Mutating a nanobody against YcgZ

The target was YcgZ, a putative two-component-system connector protein from Mixta.

Target sequence: MMQQQRWTPEAGCKPVQPYAMADSTIPTRQETLGQVVEDILRAGQSVNRKAICSRLLVKLDGAAGTEMETHYHGLLALVLGRE

Starting nanobody, numbered sequentially rather than by an antibody scheme: QVQLQESGGGLVQAGGSLRLSCAASERTFEFYVYGWFRQGPGKEREFAAAINSLDGSTYYADSVKGRFTISRDNDKNTVYLQMNSLKPDDTAVYYCAADVIDDDGTYYDESDFSYWGQGTQVTVSS

The predicted pose of the binder on its target:
């Protein structure tokens, strides 16, 4: 006696694609801020300007000498109202 | 991680002057507020002065206003406290403190500062 149930996907699940390694790896401001806010919330912390800036400062320190440095610096200027 | 190192403390006669320095780690100096707090014998630690490194705004306790001047040198990642017209009541351990700039913050309360130096003793004799 053989009992077998198969799940058939109802939706067109996208095949797994490798992440691009080209210039498109620089995130948008929205993508970075979204990730920062998610990280704050997952840590059980309140979302506010200080929390966002604190996380961006860690990222900026780790990005010294890279294209990401300008990206994080611009976000800090935005959050601190200096744009 | 901000690391802070104070220097310049010592013994000085009443009416004299002393300059304290606080060296901070280099990377993101301009995005911090820096403050000086002091703790006299048998007293609670109290706010003395603070500076917003980004726009240079300064803040002083009433007890030191007009006598103390806080300044910064962003190129050297250093904050200074120039103390003039010193009084015996200014005798204290002076602590440098720092935190990320918070436009909604007050910077007068030690709970607003996450990073602290070890302190430097200032003694003002009669």
């Amino acid at each position: 006696m053989m009992q077998q149930q198969r799940w058939t996907p109802e939706a067109g699940c996208k095949p797994v694609q490798p992440y691009a390694m080209a210039d498109s790896t620089i995130p948008t401001r929205q993508e970075t801020l979204g990730q920062v806010v998610e990280d704050i919330l997952r840590a059980g912390q309140s979302v506010n300007r200080k929390a966002i800036c604190s996380r961006l400062l860690v990222k900026l320190d780790g990005a010294a000498g890279t294209e990401m440095e300008t990206h994080y610096h611009g976000l800090l200027a935005l959050v601190l109202g200096r744009e | 991680q901000v690391q802070l190192q104070e220097s310049g403390g010592g013994l000085v006669q009443a009416g004299g002057s002393l300059r304290l320095s606080c060296a901070a780690s280099e990377r993101t100096f301009e995005f911090y507020v820096y403050g000086w707090f002091r703790q006299g014998p048998g007293k609670e630690r109290e706010f003395a002065a603070a500076i917003n490194s980004l726009d240079g705004s300064t803040y002083y306790a009433d007890s030191v206003k007009g006598r103390f001047t806080i300044s910064r040198d962003n190129d050297k990642n250093t904050v200074y406290l120039q103390m003039n017209s010193l009084k015996p009541d200014d005798t204290a351990v002076y602590y440098c403190a720092a935190d990320v700039i918070d436009d909604d913050g007050t910077y007068y309360d030690e709970s607003d500062f996450s990073y602290w130096g070890q302190g430097t003793q200032v003694t003002v004799s009669s």

Every structure and outcome below came from computer prediction, and none was measured in the laboratory.

The first mutant carried D112E in the nanobody's CDR3, where Asp112 only grazed the target's Lys50. The mutation was predicted to be tolerated, with no real change, and the starting design remained the incumbent. Glu112 grazed the same lysine, so the same charge on a longer side chain apparently added nothing.

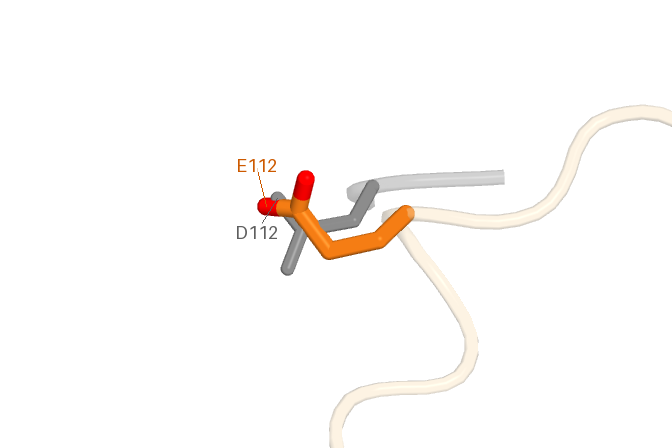
Close-up of D112E, with the old side chain gray and the new one orange; target residues are blue in these views, but none is near enough to appear here. The close-ups each come from a single predicted structure, whose polar contacts are dashed; the text follows the consensus of the predictions, so the two can differ.

D102E lengthened another CDR3 acid, Asp102, which rested against the target's Lys50. This was expected to hurt, and it was not kept. Glu102 still lay against the lysine, so the contacts did not explain the decline.

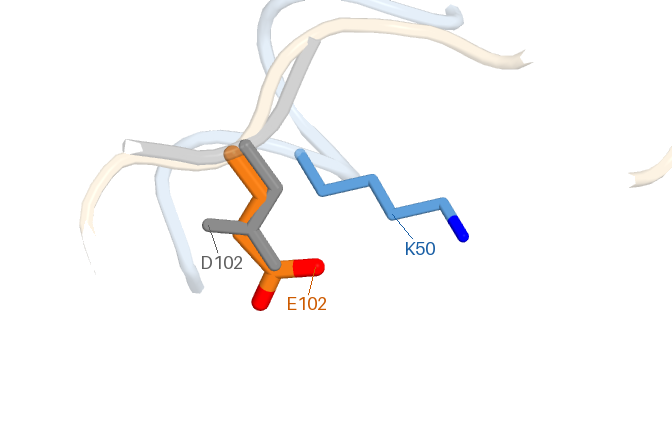
D102E beside the target's Lys50.

R27T/F31L changed two CDR1 residues. Arg27 formed salt bridges with the target's Asp61 and Glu69, hydrogen-bonded to the backbone of Leu60 and touched Ala64. Phe31 lay against the target's Leu57, His73, Leu76 and Leu80. The pair was predicted to be damaging and was dropped. The mutant could not be placed reliably on the target. Losing the arginine's contacts or shrinking the side chain on a largely hydrophobic patch could each have contributed.

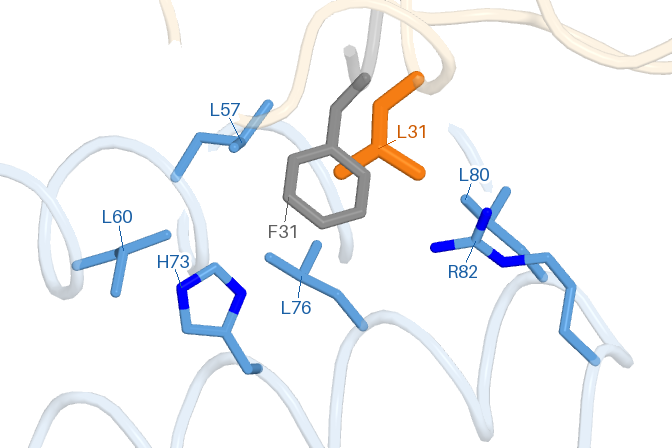
F31L among the target's Leu57, Leu60, His73, Leu76, Leu80 and Arg82.

R27L/N52W replaced the same arginine, with its salt bridges, along with CDR2's Asn52, which lightly brushed the target's Arg82. The prediction was for severe damage, and the incumbent stood. Again no dependable binding geometry emerged. Leucine cannot make polar side-chain contacts and tryptophan needs far more room than asparagine, but the two effects could not be separated.

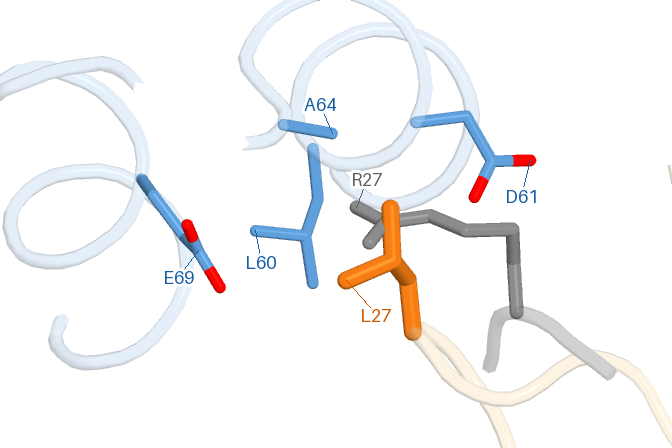
R27L near the target's Leu60, Asp61, Ala64 and Glu69.

L54P altered CDR2's Leu54, which leaned on the target's Leu80 and Arg82. It was expected to hurt and was discarded. The position of the mutant on the target was uncertain. Proline has little reach and restricts the backbone, so it may have removed the contact, distorted the loop, or both.

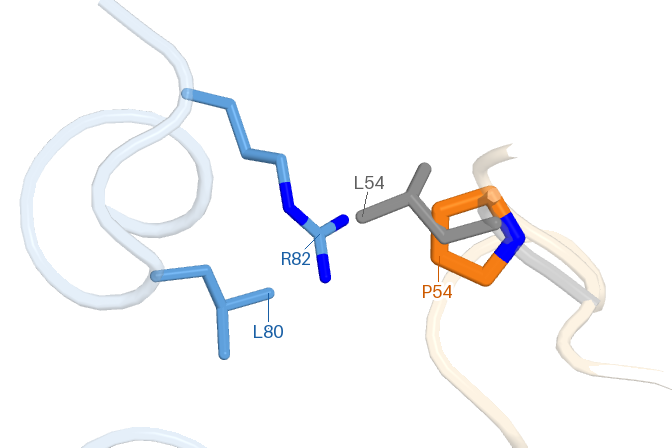
L54P with the target's Leu80 and Arg82.

R27H/F31W/T106D again changed the salt-bridging Arg27 and the patch-covering Phe31, together with CDR3's Thr106, which had no stable partner. The combination was predicted to be advantageous and became the incumbent. Trp31 kept the phenylalanine's partners, reached the target's Ala77 and hydrogen-bonded to His73. His27 retained only the contact with the target's Ala64, Asp106 stayed out of contact, and the nanobody's Asp102 left the target's Lys50. The larger ring and its NH donor offered a plausible explanation, although this mutant alone could not assign credit. Arginine was evidently dispensable at position 27 in this setting.

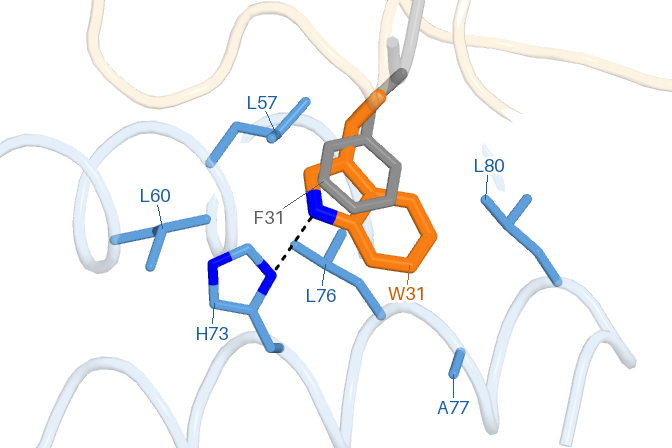
F31W among the target's Leu57, Leu60, His73, Leu76, Ala77 and Leu80.

N52H put a ring in place of Asn52, still at the fringe of the target's Arg82. The change was predicted to be damaging and was left behind. His52 came no closer to a firm contact, while the nanobody's Val100 lost a contact it had been making with the target's Ser54. The bulkier residue may have shifted the neighboring loops slightly.

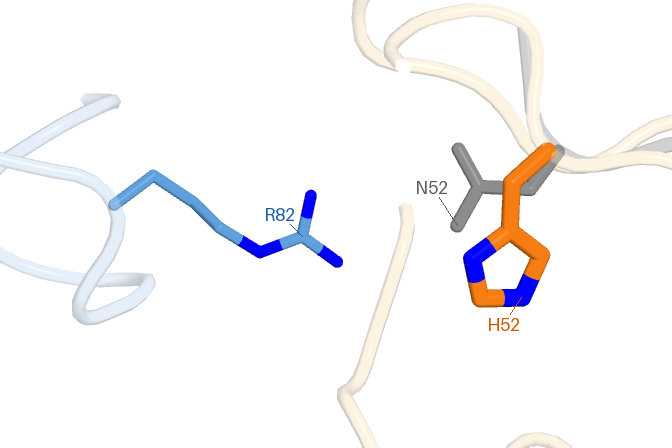
N52H next to the target's Arg82.

L54I/D55A/D99N combined a change to Leu54, now resting on the target's Arg82, with the removal of two charges. CDR2's Asp55 formed a salt bridge with that arginine, and CDR3's Asp99 formed one with the target's Lys50. Together the mutations were expected to hurt, so none was retained. Ile54 merely skimmed the target's Leu80, Ala55 had no lasting partner, and Asn99 only brushed Lys50. Weaker engagement of both basic residues was the likely cost, though no single mutation could be blamed.

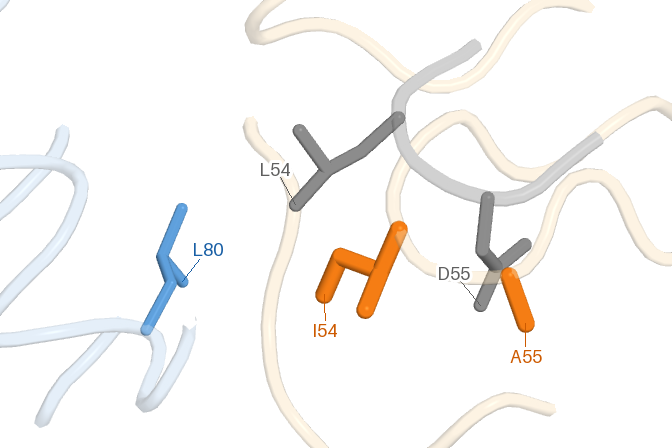
L54I and D55A near the target's Leu80, with the old nanobody superposed on the new pose.

E30P/L54Y replaced CDR1's Glu30, in marginal contact with the target's His73, and Leu54, against the target's Arg82. This mutant was predicted to be advantageous and took over as incumbent. Pro30 made no persistent contact, and Tyr54 lay against Arg82. The nanobody lost both the Asp55 salt bridge and the contact between its Val100 and the target's Ser54, so neither was essential. An aromatic face suits arginine's flat, charged end, but proline might also have helped by shaping CDR1.

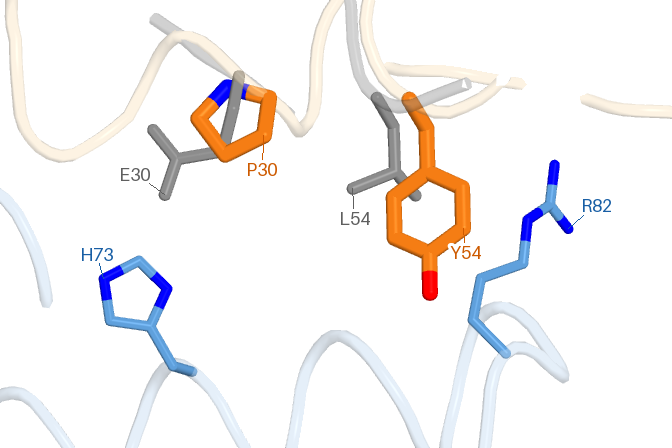
L54Y and E30P with the target's His73 and Arg82.

P30L/Y34F changed Pro30 and Tyr34, CDR1 residues that made no consistent contact with the target. The pair was expected to help, and it was carried forward. Neither new side chain found a steady partner, but the nanobody's His27 gained a contact with the target's Glu69. The benefit may have come indirectly, through the way CDR1 sat.

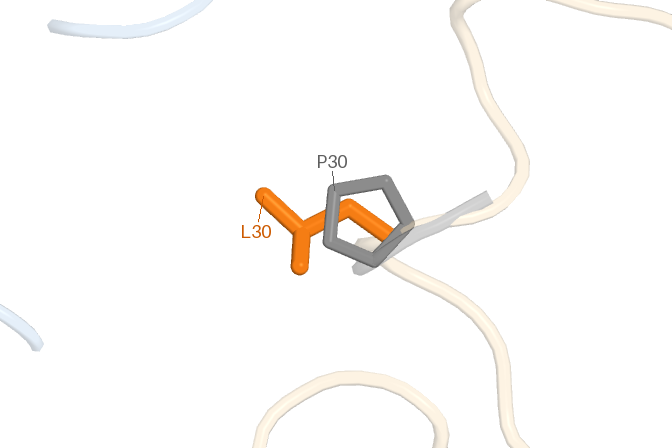
P30L, with no target residue close enough to be drawn.

Y32R/D99S/I101L changed CDR1's Tyr32, which lay on the target's Leu57, and two CDR3 residues. Asp99 paired with the target's Lys50, and Ile101 sat at the edge of Leu80 and Arg82. The set was predicted to be highly damaging and was rejected. No trustworthy pose was obtained. Placing a charge beside a leucine and removing a salt bridge were both plausible causes, and the altered branching at position 101 could not be excluded.

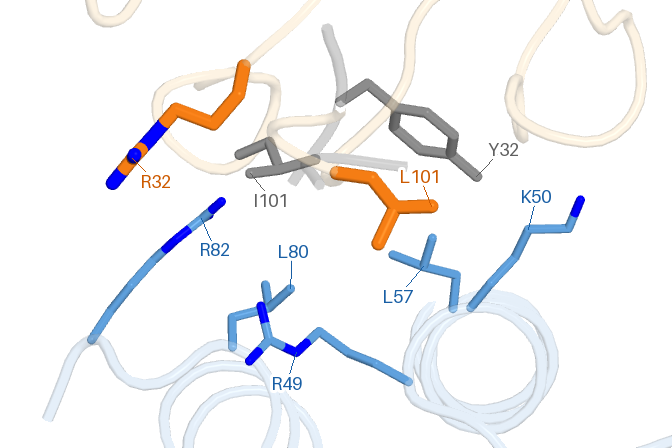
I101L and Y32R with the target's Arg49, Lys50, Leu57, Leu80 and Arg82.

Y54S/D103E changed two neighbors of the target's Arg82: Tyr54, which lay against it, and CDR3's Asp103, which by then formed a salt bridge with it. The mutant was expected to hurt badly, and the incumbent stayed. Ser54 hydrogen-bonded to Arg82 and Glu103 kept the bridge, while the nanobody's His27 lost the target's Glu69. Polar contacts with the arginine were evidently not enough, perhaps because ring contact or the exact geometry also mattered.

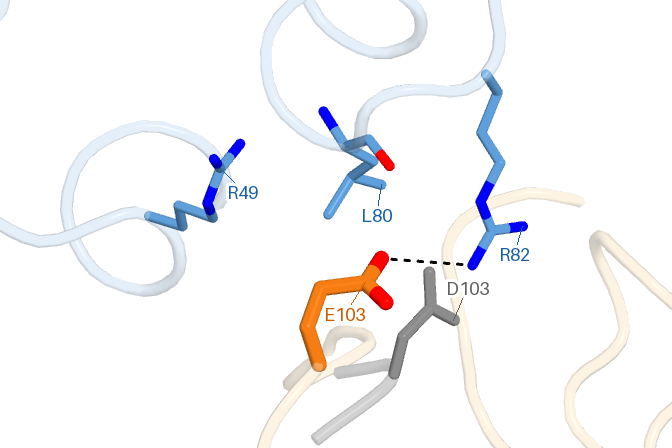
D103E near the target's Arg49, Leu80 and Arg82.

T28V/Y54Q replaced CDR1's Thr28, nestled against the target's Leu57, Leu60 and Asp61, and again removed the Tyr54 ring from the target's Arg82. A large loss was predicted, and neither mutation was kept. Val28 held only a faint contact with Leu57. Gln54 both touched Arg82 and hydrogen-bonded to it, and the nanobody's His27 again parted from the target's Glu69. Valine is close to threonine in shape, so the hydroxyl may have helped to position CDR1, but the missing ring could also have been responsible.

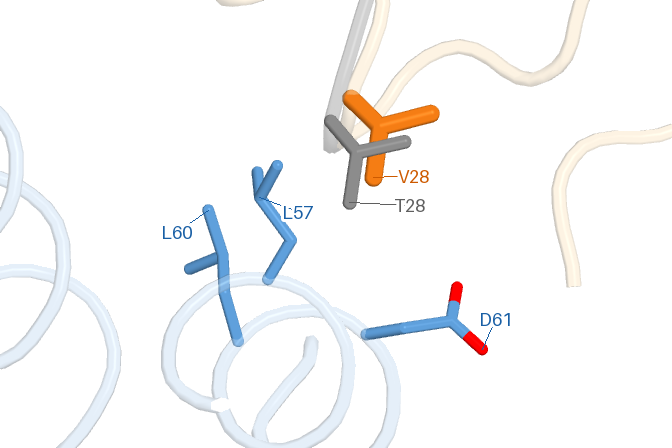
T28V beside the target's Leu57, Leu60 and Asp61.

Y54F/V100L/D103Q altered Tyr54 and Asp103, both engaged with the target's Arg82, and CDR3's Val100, which touched the target's Leu57. This was predicted to be strongly damaging and was set aside. Phe54 contacted the target's Pro9 and Arg82, Leu100 moved to Lys50 and Cys53, and Gln103 only grazed Arg49, Leu80 and Gly81. The nanobody's His27 lost the target's Glu69 as well. Keeping a ring at position 54 was thus insufficient, and the lost salt bridge and rearranged CDR3 contacts were reasonable suspects.

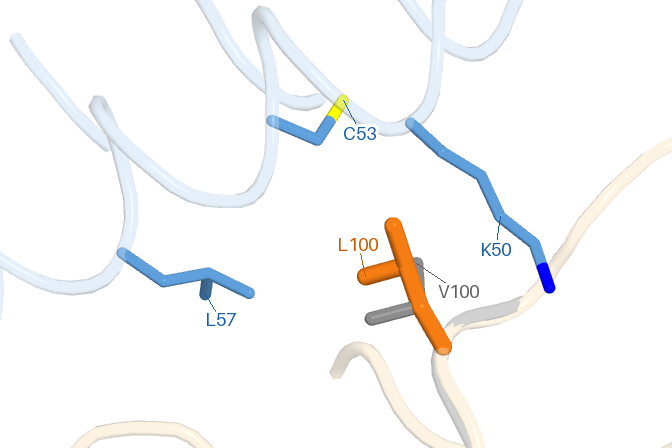
V100L with the target's Lys50, Cys53 and Leu57, the old nanobody overlaid on the new pose.

D103E then appeared alone, lengthening the aspartate that bridged to the target's Arg82. It was expected to hurt severely and was not adopted. This time Glu103 made only glancing contact with the target's Leu80 and Arg82. Since glutamate accompanied a large predicted loss both with and without the bridge, the site seemed to need aspartate's short geometry as well as a negative charge. The result also meant that Y54S need not have caused the earlier double mutant's decline.

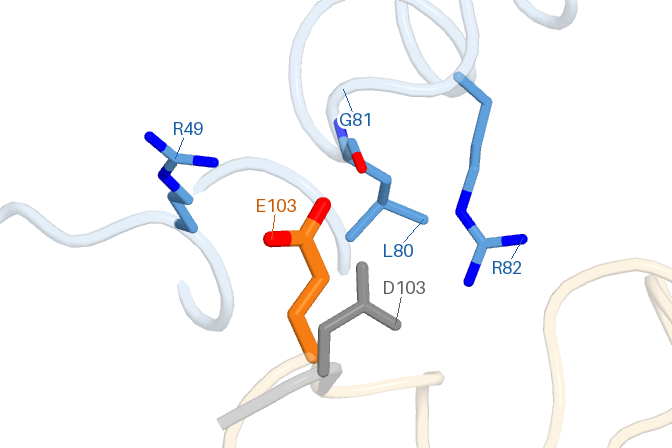
D103E with the target's Arg49, Leu80, Gly81 and Arg82.

W31F restored the original ring in place of Trp31, which covered the target's Leu57, His73, Leu76, Ala77 and Leu80 and hydrogen-bonded to His73. The reversion was predicted to be very damaging, so tryptophan stayed. Phe31 picked up Leu60 but lost Ala77 and the hydrogen bond, and the nanobody's His27 left the target's Glu69. Gains elsewhere did not compensate: the nanobody's Asp55, Val100 and Ile101 engaged the target's Arg82, Cys53 and Leu80, respectively. This single mutation isolated the value of tryptophan, which probably lay in its breadth and its NH donor.

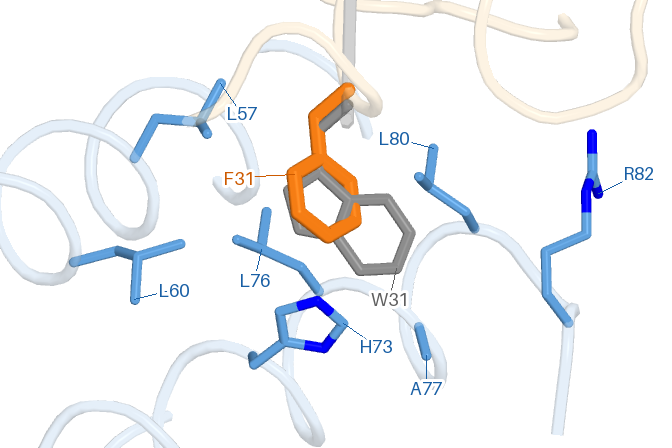
W31F among the target's Leu57, Leu60, His73, Leu76, Ala77, Leu80 and Arg82.

Y32L exchanged the tyrosine lying on the target's Leu57 for a smaller, aliphatic residue. It was expected to help, and the mutant became the incumbent. Leu32 kept that contact, while the nanobody's Trp31 and Val100 gave up theirs with Leu57. Val100 now met the target's Cys53 and Ser54, and the framework residue Gln1 made a backbone hydrogen bond with the target's Asp61. A compact hydrophobic side chain may have let the nanobody settle better against this helix.

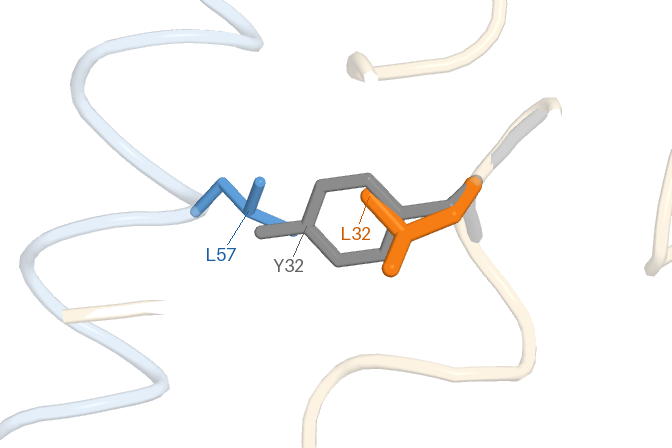
Y32L beside the target's Leu57, with the old nanobody aligned to the new pose.

D112N removed the charge from Asp112, which now made a backbone hydrogen bond with the target's Lys50. The mutation was predicted to be tolerated but brought no clear gain, so the incumbent remained. Asn112 kept the bond, as would be expected if that contact did not depend on side-chain charge.

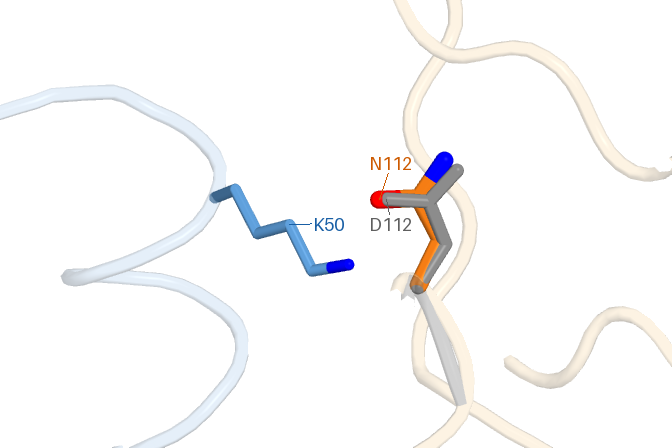
D112N next to the target's Lys50.

The best design overall was therefore the Y32L mutant, which carried R27H/E30L/F31W/Y32L/Y34F/L54Y/T106D relative to the start. It was predicted to be far better than the starting nanobody, and its interface was modelled with confidence.

Final sequence: QVQLQESGGGLVQAGGSLRLSCAASEHTFLWLVFGWFRQGPGKEREFAAAINSYDGSTYYADSVKGRFTISRDNDKNTVYLQMNSLKPDDTAVYYCAADVIDDDGDYYDESDFSYWGQGTQVTVSS

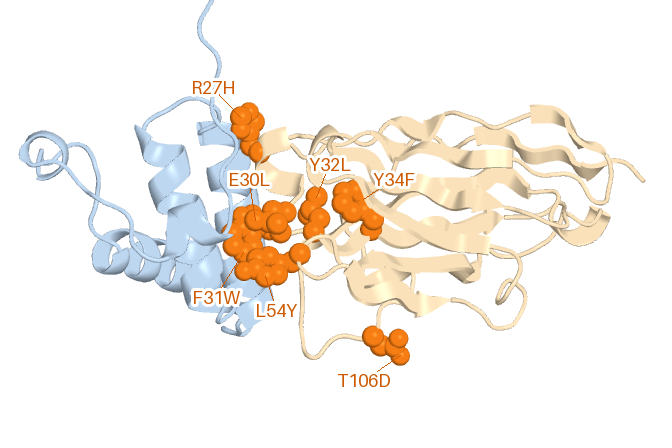
The final complex, with the target pale blue, the nanobody pale orange and the side chains that differ from the start shown as orange spheres.

The predictions favored a binder that covered the target's hydrophobic helical surface with CDR1. The clearest preference was for tryptophan at nanobody position 31, against the target's Leu76, Ala77 and Leu80 and hydrogen-bonded to His73. Leucine was preferred to tyrosine at position 32, on the target's Leu57. In the final model the nanobody's Thr28 met the target's Leu57, Leu60 and Asp61, its His27 hydrogen-bonded to Glu69, and its Leu30 and Trp31 reached Trp7. Nonpolar support came from the nanobody's Val100, Ile101 and Tyr115, against the target's Cys53, Leu80 and Leu57, respectively, while framework Asn74 and Asn77 hydrogen-bonded to the target's Arg6.

At the target's basic residues, the predictions favored short acids: Asp103 for Arg82, and Asp99 and Asp102 for Lys50. The nanobody's Tyr54 added an aromatic face against the target's Arg82 and Pro9, although neither it nor Asp99 was tested alone. Position 112 accepted glutamate or asparagine. The changes to avoid were phenylalanine in place of Trp31, glutamate at 102 or especially 103, histidine at 52 and proline at 54. Arginine at 32 and loss of the charge at 99 or 103 were also suspect, but they appeared only in combination with other mutations.